A binder for this site has to cover exposed hydrophobic side chains while accommodating the acidic and polar groups beside them, which are costly to strip of water without offering a new partner. The target was a transcriptional antiterminator from Pseudoalteromonas, or possibly one domain of it.

Target sequence: MISCSDYDYFEIVCLFHYPVTIELSSGEQRSGVALDLCRDTHKNECLKLSVGDQTSLVQLTQITKLTINTSNPHFSEKLFS

Starting minibinder, 72 residues: QREEERLEFERLNRKFKRMAKYIKEQESSSKIEEAKYLVNIFIEELEESYKKGKIDAEKFDIFYQGVLELIQ

Structure prediction before any mutation:
């Protein structure tokens, strides 16, 4: 369950196609270009992340930290609980 | 296939609506460069979808006209 204000951070990075690093609740980190917000086959809200020439979906509820890897006017990092 | 084209149209429409909402929520003309940047990102995706045959010329024109209306 993602709050409306938390959702806005994911919308920004996908809208601008920012390079990001995310930290998952498992402690795993992944980096790539934020492309889209979408749903997986189980209708979970996900971040679509481009890594090299492949893409992956990461459930928003599993993301604990979002970092933008480039200088920008919006934010540099956001922690989610 | 027609189902793939319908799914791609829906994907592009969602991205267009998010872009349009952001641009309309900007309060000042100093955000013109941001709007141009976002429009360019969307246009590049639109052109790629057309080149890959995922949308036809009619759907391309619908989105292109939507962009023109958005930035007038």
């Amino acid at each position: 369950m993602i709050s409306c204000s938390d959702y806005d951070y994911f919308e920004i990075v996908c809208l601008f196609h920012y390079p990001v690093t995310i930290e998952l609740s498992s402690g795993e980190q992944r980096s790539g270009v934020a492309l889209d917000l979408c749903r997986d086959t189980h209708k979970n809200e996900c971040l679509k992340l481009s890594v090299g020439d492949q893409t992956s979906l990461v459930q928003l509820t599993q993301i604990t930290k979002l970092t933008i890897n480039t200088s920008n006017p919006h934010f540099s990092e956001k922690l989610f609980s | 296939q027609r189902e793939e084209e319908r799914l791609e149209f829906e994907r592009l429409n969602r991205k267009f609506k998010r872009m349009a909402k952001y641009i309309k929520e900007q309060e000042s003309s100093s955000k013109i460069e941001e709007a141009k940047y976002l429009v360019n990102i969307f246009i590049e995706e639109l052109e790629e979808s057309y080149k890959k045959g995922k949308i036809d010329a009619e759907k391309f024109d619908i989105f292109y006209q939507g962009v023109l209306e958005l930035i007038q």

Every structure here, and every gain, loss or lack of change, was computed rather than measured.

At the start, the binder's first helix placed Y22 against target I12, L15 and F16, while binder K15 and R18 formed salt bridges with target D36 and E11, respectively. On the binder's second helix, E34, Y37, L38 and I41 gathered around target F16. Each design below mutated the current lead, meaning the best binder so far.

## Design 1

Changing R to M at position 11, R to Q at position 14 and L to Q at position 38 was predicted to weaken binding greatly. No reliable complex emerged. Both arginines had only grazed the target, whereas L38 had rested on target L15 and F16, making the polar glutamine there a plausible but unproven cause.

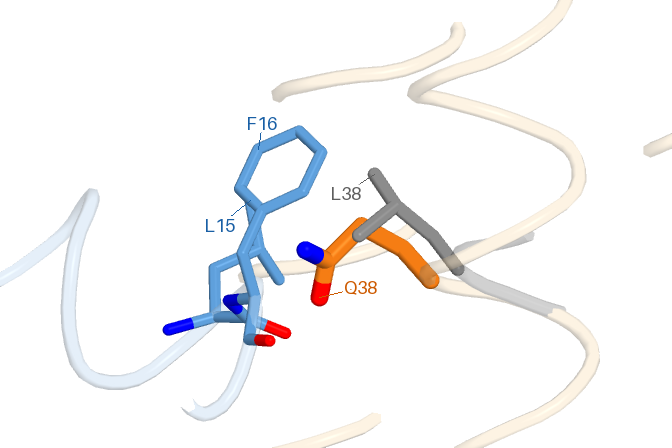
L to Q at position 38, overlaid on the lead's pose, with the old side chain gray, the new one orange, and target L15 and F16 blue. Only one of the repeated predictions is pictured each time, with dashes for its possible hydrogen bonds; the text goes by what most predictions agree on, which may be fewer bonds.

## Design 2

With Y to F at position 37 and E to D at position 45, the modelled interaction got stronger, and this became the current lead. Phenylalanine kept the packing against target F16, while the shorter aspartate gave up a faint contact with target H17. Binder K15 also lost a hydrogen bond to the backbone of target L35, so the contacts did not explain the gain.

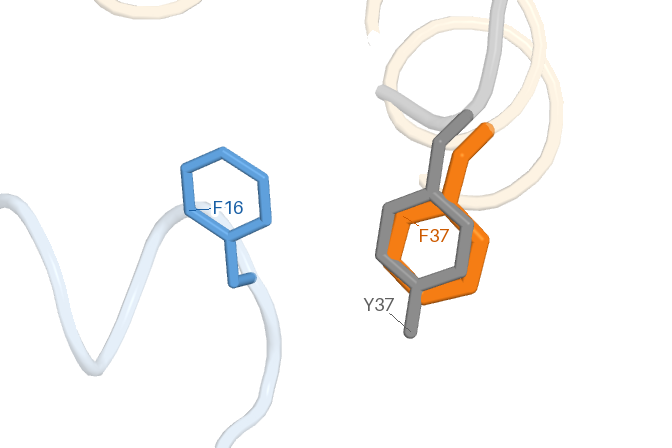
Y to F at position 37, beside target F16.

## Design 3

The combination of R to K at position 18, E to L at position 34 and I to N at position 41 was predicted to be very damaging. R18 had hydrogen-bonded to target Y7 and paired with target E11 and D36, and the other two residues had touched target F16. The variant could not be placed with confidence, and blame could not be divided.

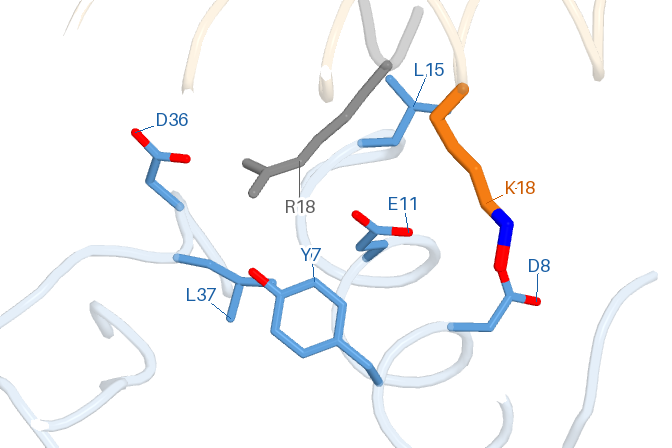
R to K at position 18, with target Y7, E11 and D36.

## Design 4

Mutating L to E at position 7, F to E at position 37 and L to A at position 38 was expected to hurt badly. The binding arrangement became uncertain. Binder L7 had made no lasting contact, but F37 and L38 had both covered target F16, which an acid and a small methyl group would probably shield poorly.

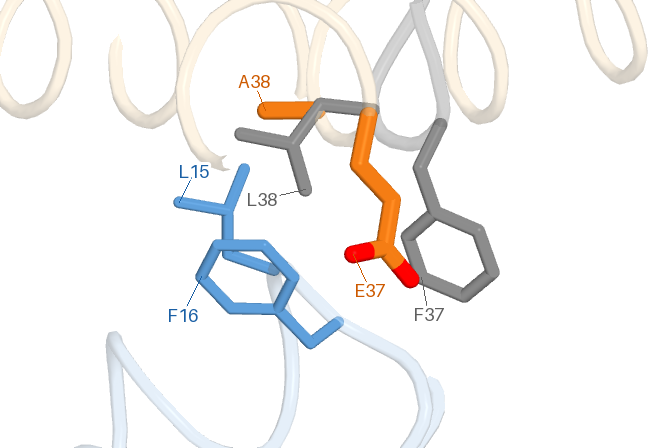
L to A at position 38 and F to E at position 37, near target L15 and F16.

## Design 5

The modelled interaction got much weaker with R to K at position 11, K to Q at position 15 and R to M at position 18. No dependable pose was found. Two positive charges facing target E11 and D36 disappeared together, suggesting a poorer match to this acidic patch.

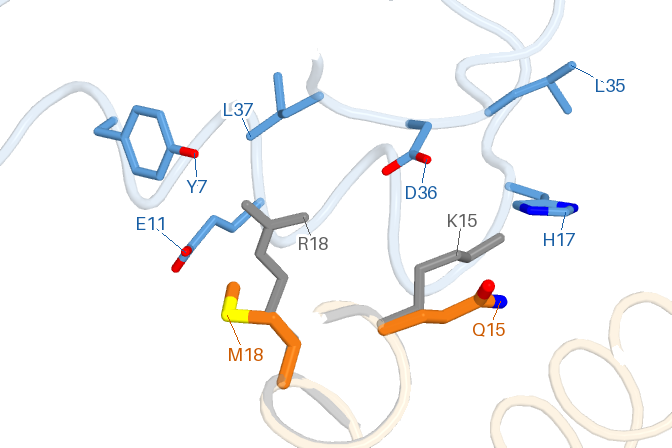
R to M at position 18 and K to Q at position 15, overlaid on the lead's pose near target Y7, E11 and D36.

## Design 6

Together, E to P at position 27, E to L at position 34 and I to N at position 41 were predicted to be advantageous, and all were carried forward. L34 gave target F16 a nonpolar neighbor in place of an acid. Where isoleucine had only packed, the amide of N41 hydrogen-bonded to the backbone of target L15 and F16. P27, in a binder loop, made no stable contact.

Design 3 had shared the mutations at positions 34 and 41, so the contrast pointed to its lysine at 18, the proline here, or both.

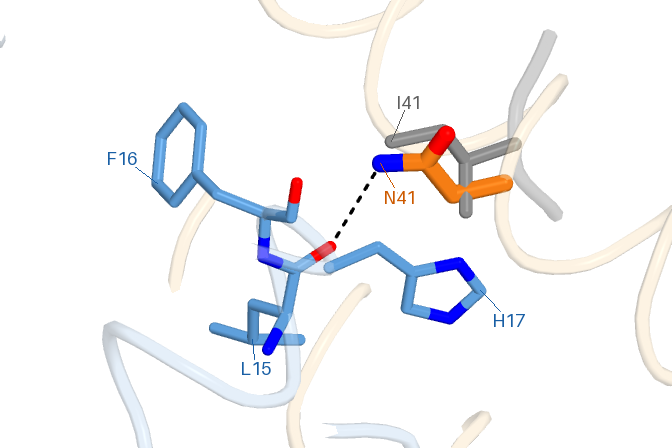
I to N at position 41, with target L15, F16 and H17.

## Design 7

Pairing R to K at position 18 with Y to L at position 22 was predicted to weaken binding sharply. The complex was left poorly defined. Y22 had spanned target I12, L15 and F16 and hydrogen-bonded to target H74. Leucine lacks both that reach and the hydroxyl, though lysine may also have disturbed the salt bridge to target D36.

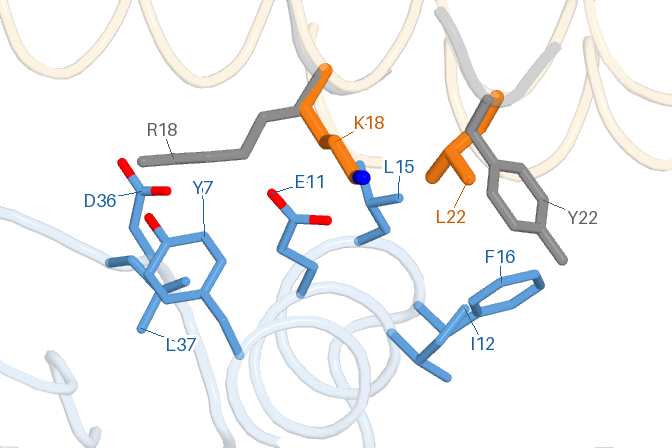
R to K at position 18 and Y to L at position 22, overlaid on the lead's pose near target E11, I12, L15, F16 and D36.

## Design 8

Introducing Q to L at position 26, S to W at position 30 and F to R at position 37 was predicted to strengthen binding, giving a new lead. Two previously idle positions joined the interface: L26 met target F16, and the broad ring of W30 lay against target loop residues S71, N72 and P73. R37 still packed against target F16 but added hydrogen bonds to the backbone of F16 and H17.

The binder also shifted. Its R11 drew away from target D36 and C38, while its R14 and R18 gained salt bridges to target E11 and D8, respectively. No single mutation could be credited.

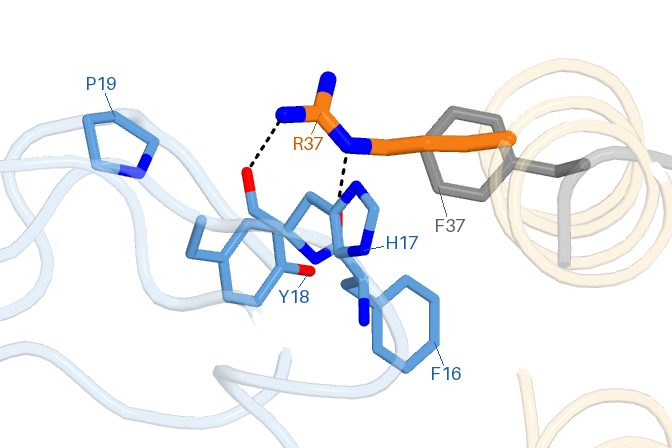
F to R at position 37, with target F16, H17, Y18 and P19.

## Design 9

The mutations E to Q at position 5 and R to K at position 18 were predicted to be tolerated without gain, so the lead stayed. Position 5 did not engage the target. K18 kept the salt bridge to target E11, although its link to target D8 and that of binder R14 to E11 were absent. In this pose, the shorter cation apparently sufficed.

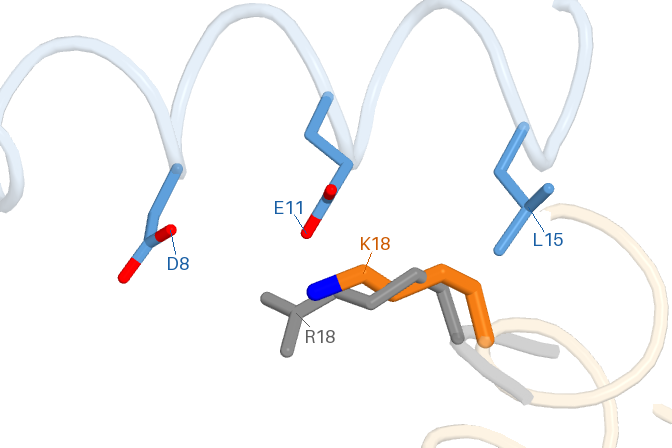
R to K at position 18, with target D8, E11 and L15.

## Design 10

Substituting K to H at position 15, W to A at position 30 and L to Y at position 38 was expected to hurt severely. No convincing complex resulted. Alanine could hardly replace tryptophan on the target loop, tyrosine may have crowded target L15 and F16, and histidine probably removed a positive charge.

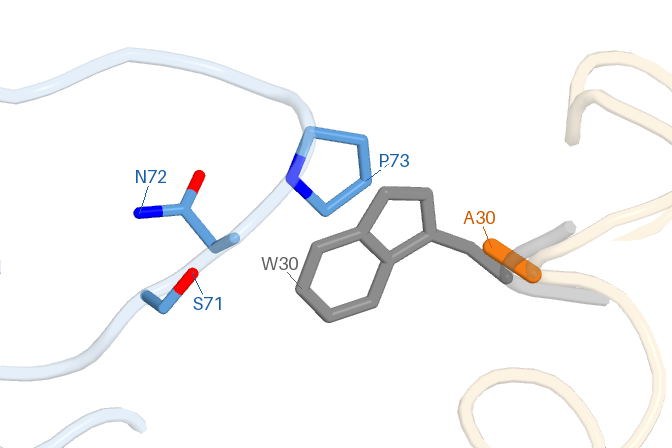
W to A at position 30, overlaid on the lead's pose beside target S71, N72 and P73.

## Design 11

After E to Q at position 5, K to I at position 15 and Y to R at position 64, the modelled interaction got far weaker. The branched isoleucine scarcely reached target L15, where lysine had packed, and binder R14 and Y22 lost contacts with target E11. Position 64, on the third helix, made no steady contact but might have affected the binder's fold.

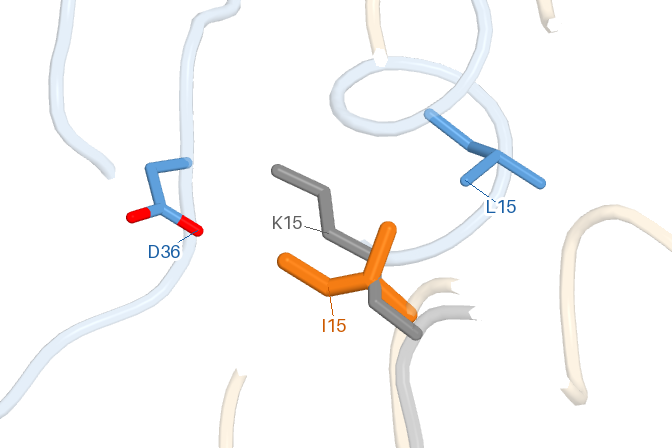
K to I at position 15, with target L15 and D36.

## Design 12

A design carrying R to Y at position 11, Y to A at position 22 and L to I at position 26 was predicted to bind much more weakly. Its placement was unreliable. Alanine removed the ring that had covered target I12, L15 and F16, along with a hydrogen bond to target E11. This was probably the largest loss, though it was not tested alone.

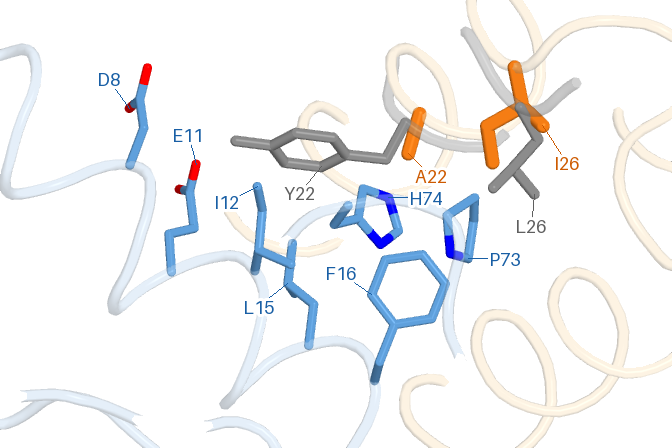
Y to A at position 22 and L to I at position 26, overlaid on the lead's pose near target E11, I12, L15 and F16.

## Design 13

Combining Y to E at position 22, L to M at position 26 and R to N at position 37 was predicted to be highly damaging. M26 preserved the contact with target F16. E22 still touched target L15 and F16 and gained a hydrogen bond to H74, but lost target I12 and the similarly charged E11. N37, presumably too short, lost all of arginine's contacts.

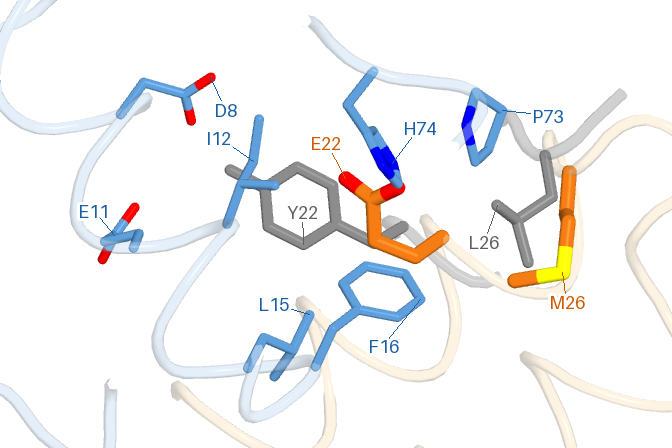
Y to E at position 22 and L to M at position 26, with target E11, I12, L15, F16 and H74.

## Design 14

Predicted binding fell steeply with Y to K at position 22, L to E at position 34 and R to Q at position 37. There was no trustworthy pose to inspect. All three original residues had packed around target F16, so placing new charges at 22 and 34 probably spoiled its hydrophobic enclosure.

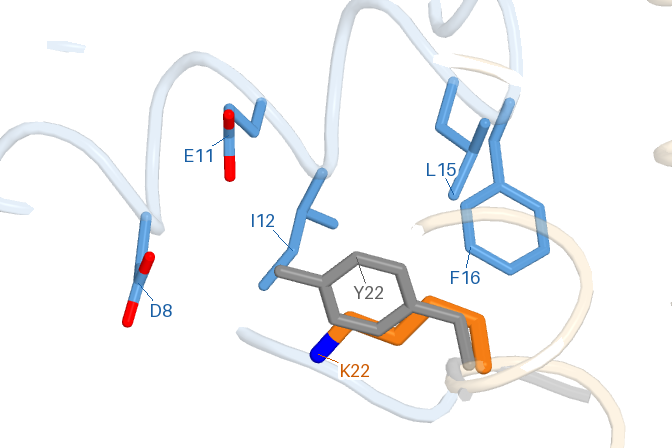
Y to K at position 22, with target E11, I12, L15 and F16.

## Design 15

Two charge reversals, K to E at position 15 and R to E at position 18, were expected to hurt greatly. The binder found no well-defined position. R18 had paired with target D8 and E11, so glutamate likely turned attraction into repulsion, perhaps compounded by the second acid one helical turn away.

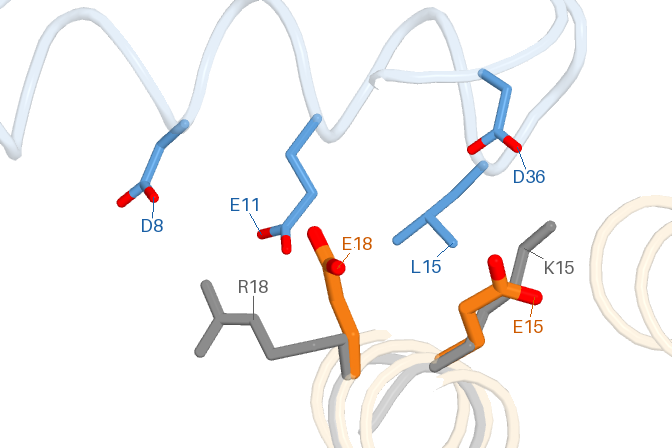
R to E at position 18 and K to E at position 15, overlaid on the lead's pose near target D8, E11, L15 and D36.

## Design 16

With R to K at position 18 and D to S at position 56, the modelled interaction was essentially unchanged, and the lead was retained. Loop position 56 stayed out of the interface. As in design 9, K18 paired with target E11 while binder R14 let go of it, suggesting that the R14 salt bridge was dispensable.

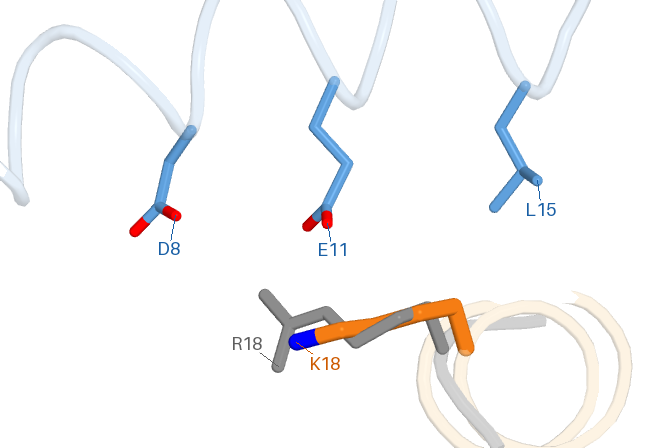
R to K at position 18, beside target D8, E11 and L15.

## Design 17

The set of K to R at position 15, W to S at position 30 and R to I at position 37 was predicted to weaken binding substantially. In a shifted pose, R15 gained a salt bridge to target D36 and hydrogen bonds to target H17 and the backbone of C14 and L35. However, S30 lost the target loop, I37 touched target F16 without arginine's hydrogen bonds, and binder R11 and R14 approached the like charges of target K48 and R39. The new bonds apparently could not offset these costs.

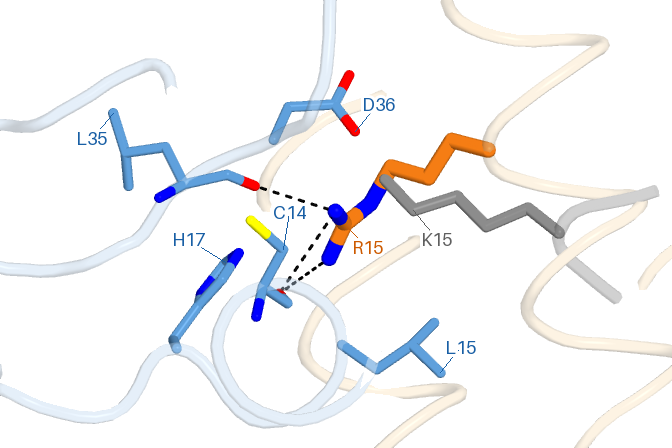
K to R at position 15, with target C14, H17, L35 and D36.

## What the predictions favor

Design 8 was the best overall, with far stronger predicted binding than the start. Its accumulated mutations gave the binder L26, P27, W30, L34, R37, N41 and D45.

Final sequence: QREEERLEFERLNRKFKRMAKYIKELPSSWKIELAKRLVNNFIEDLEESYKKGKIDAEKFDIFYQGVLELIQ

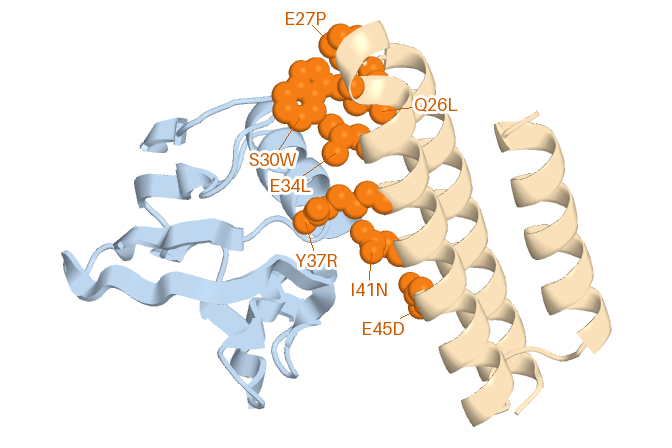
The final complex, with the target pale blue, the binder pale orange and side chains that differ from the start as orange spheres.

The predictions favor a binder that encloses target L15 and F16, using tyrosine at 22 and leucines at 26, 34 and 38. Around that core, they favor a large aromatic at 30 for the target's S71 to P73 loop, and side chains at 37 and 41 that hydrogen-bond to the target backbone, as arginine and asparagine did. Position 18 suits a positive charge facing target E11, with either arginine or lysine serving in the final pose, and position 15 is best left as lysine.

Because mutations came in groups, the warnings are inferences. The predictions argue against acids at 15 and 18, removing the ring at 22 or 30, shortening R37, and replacing L38 with a polar, tiny or bulky side chain.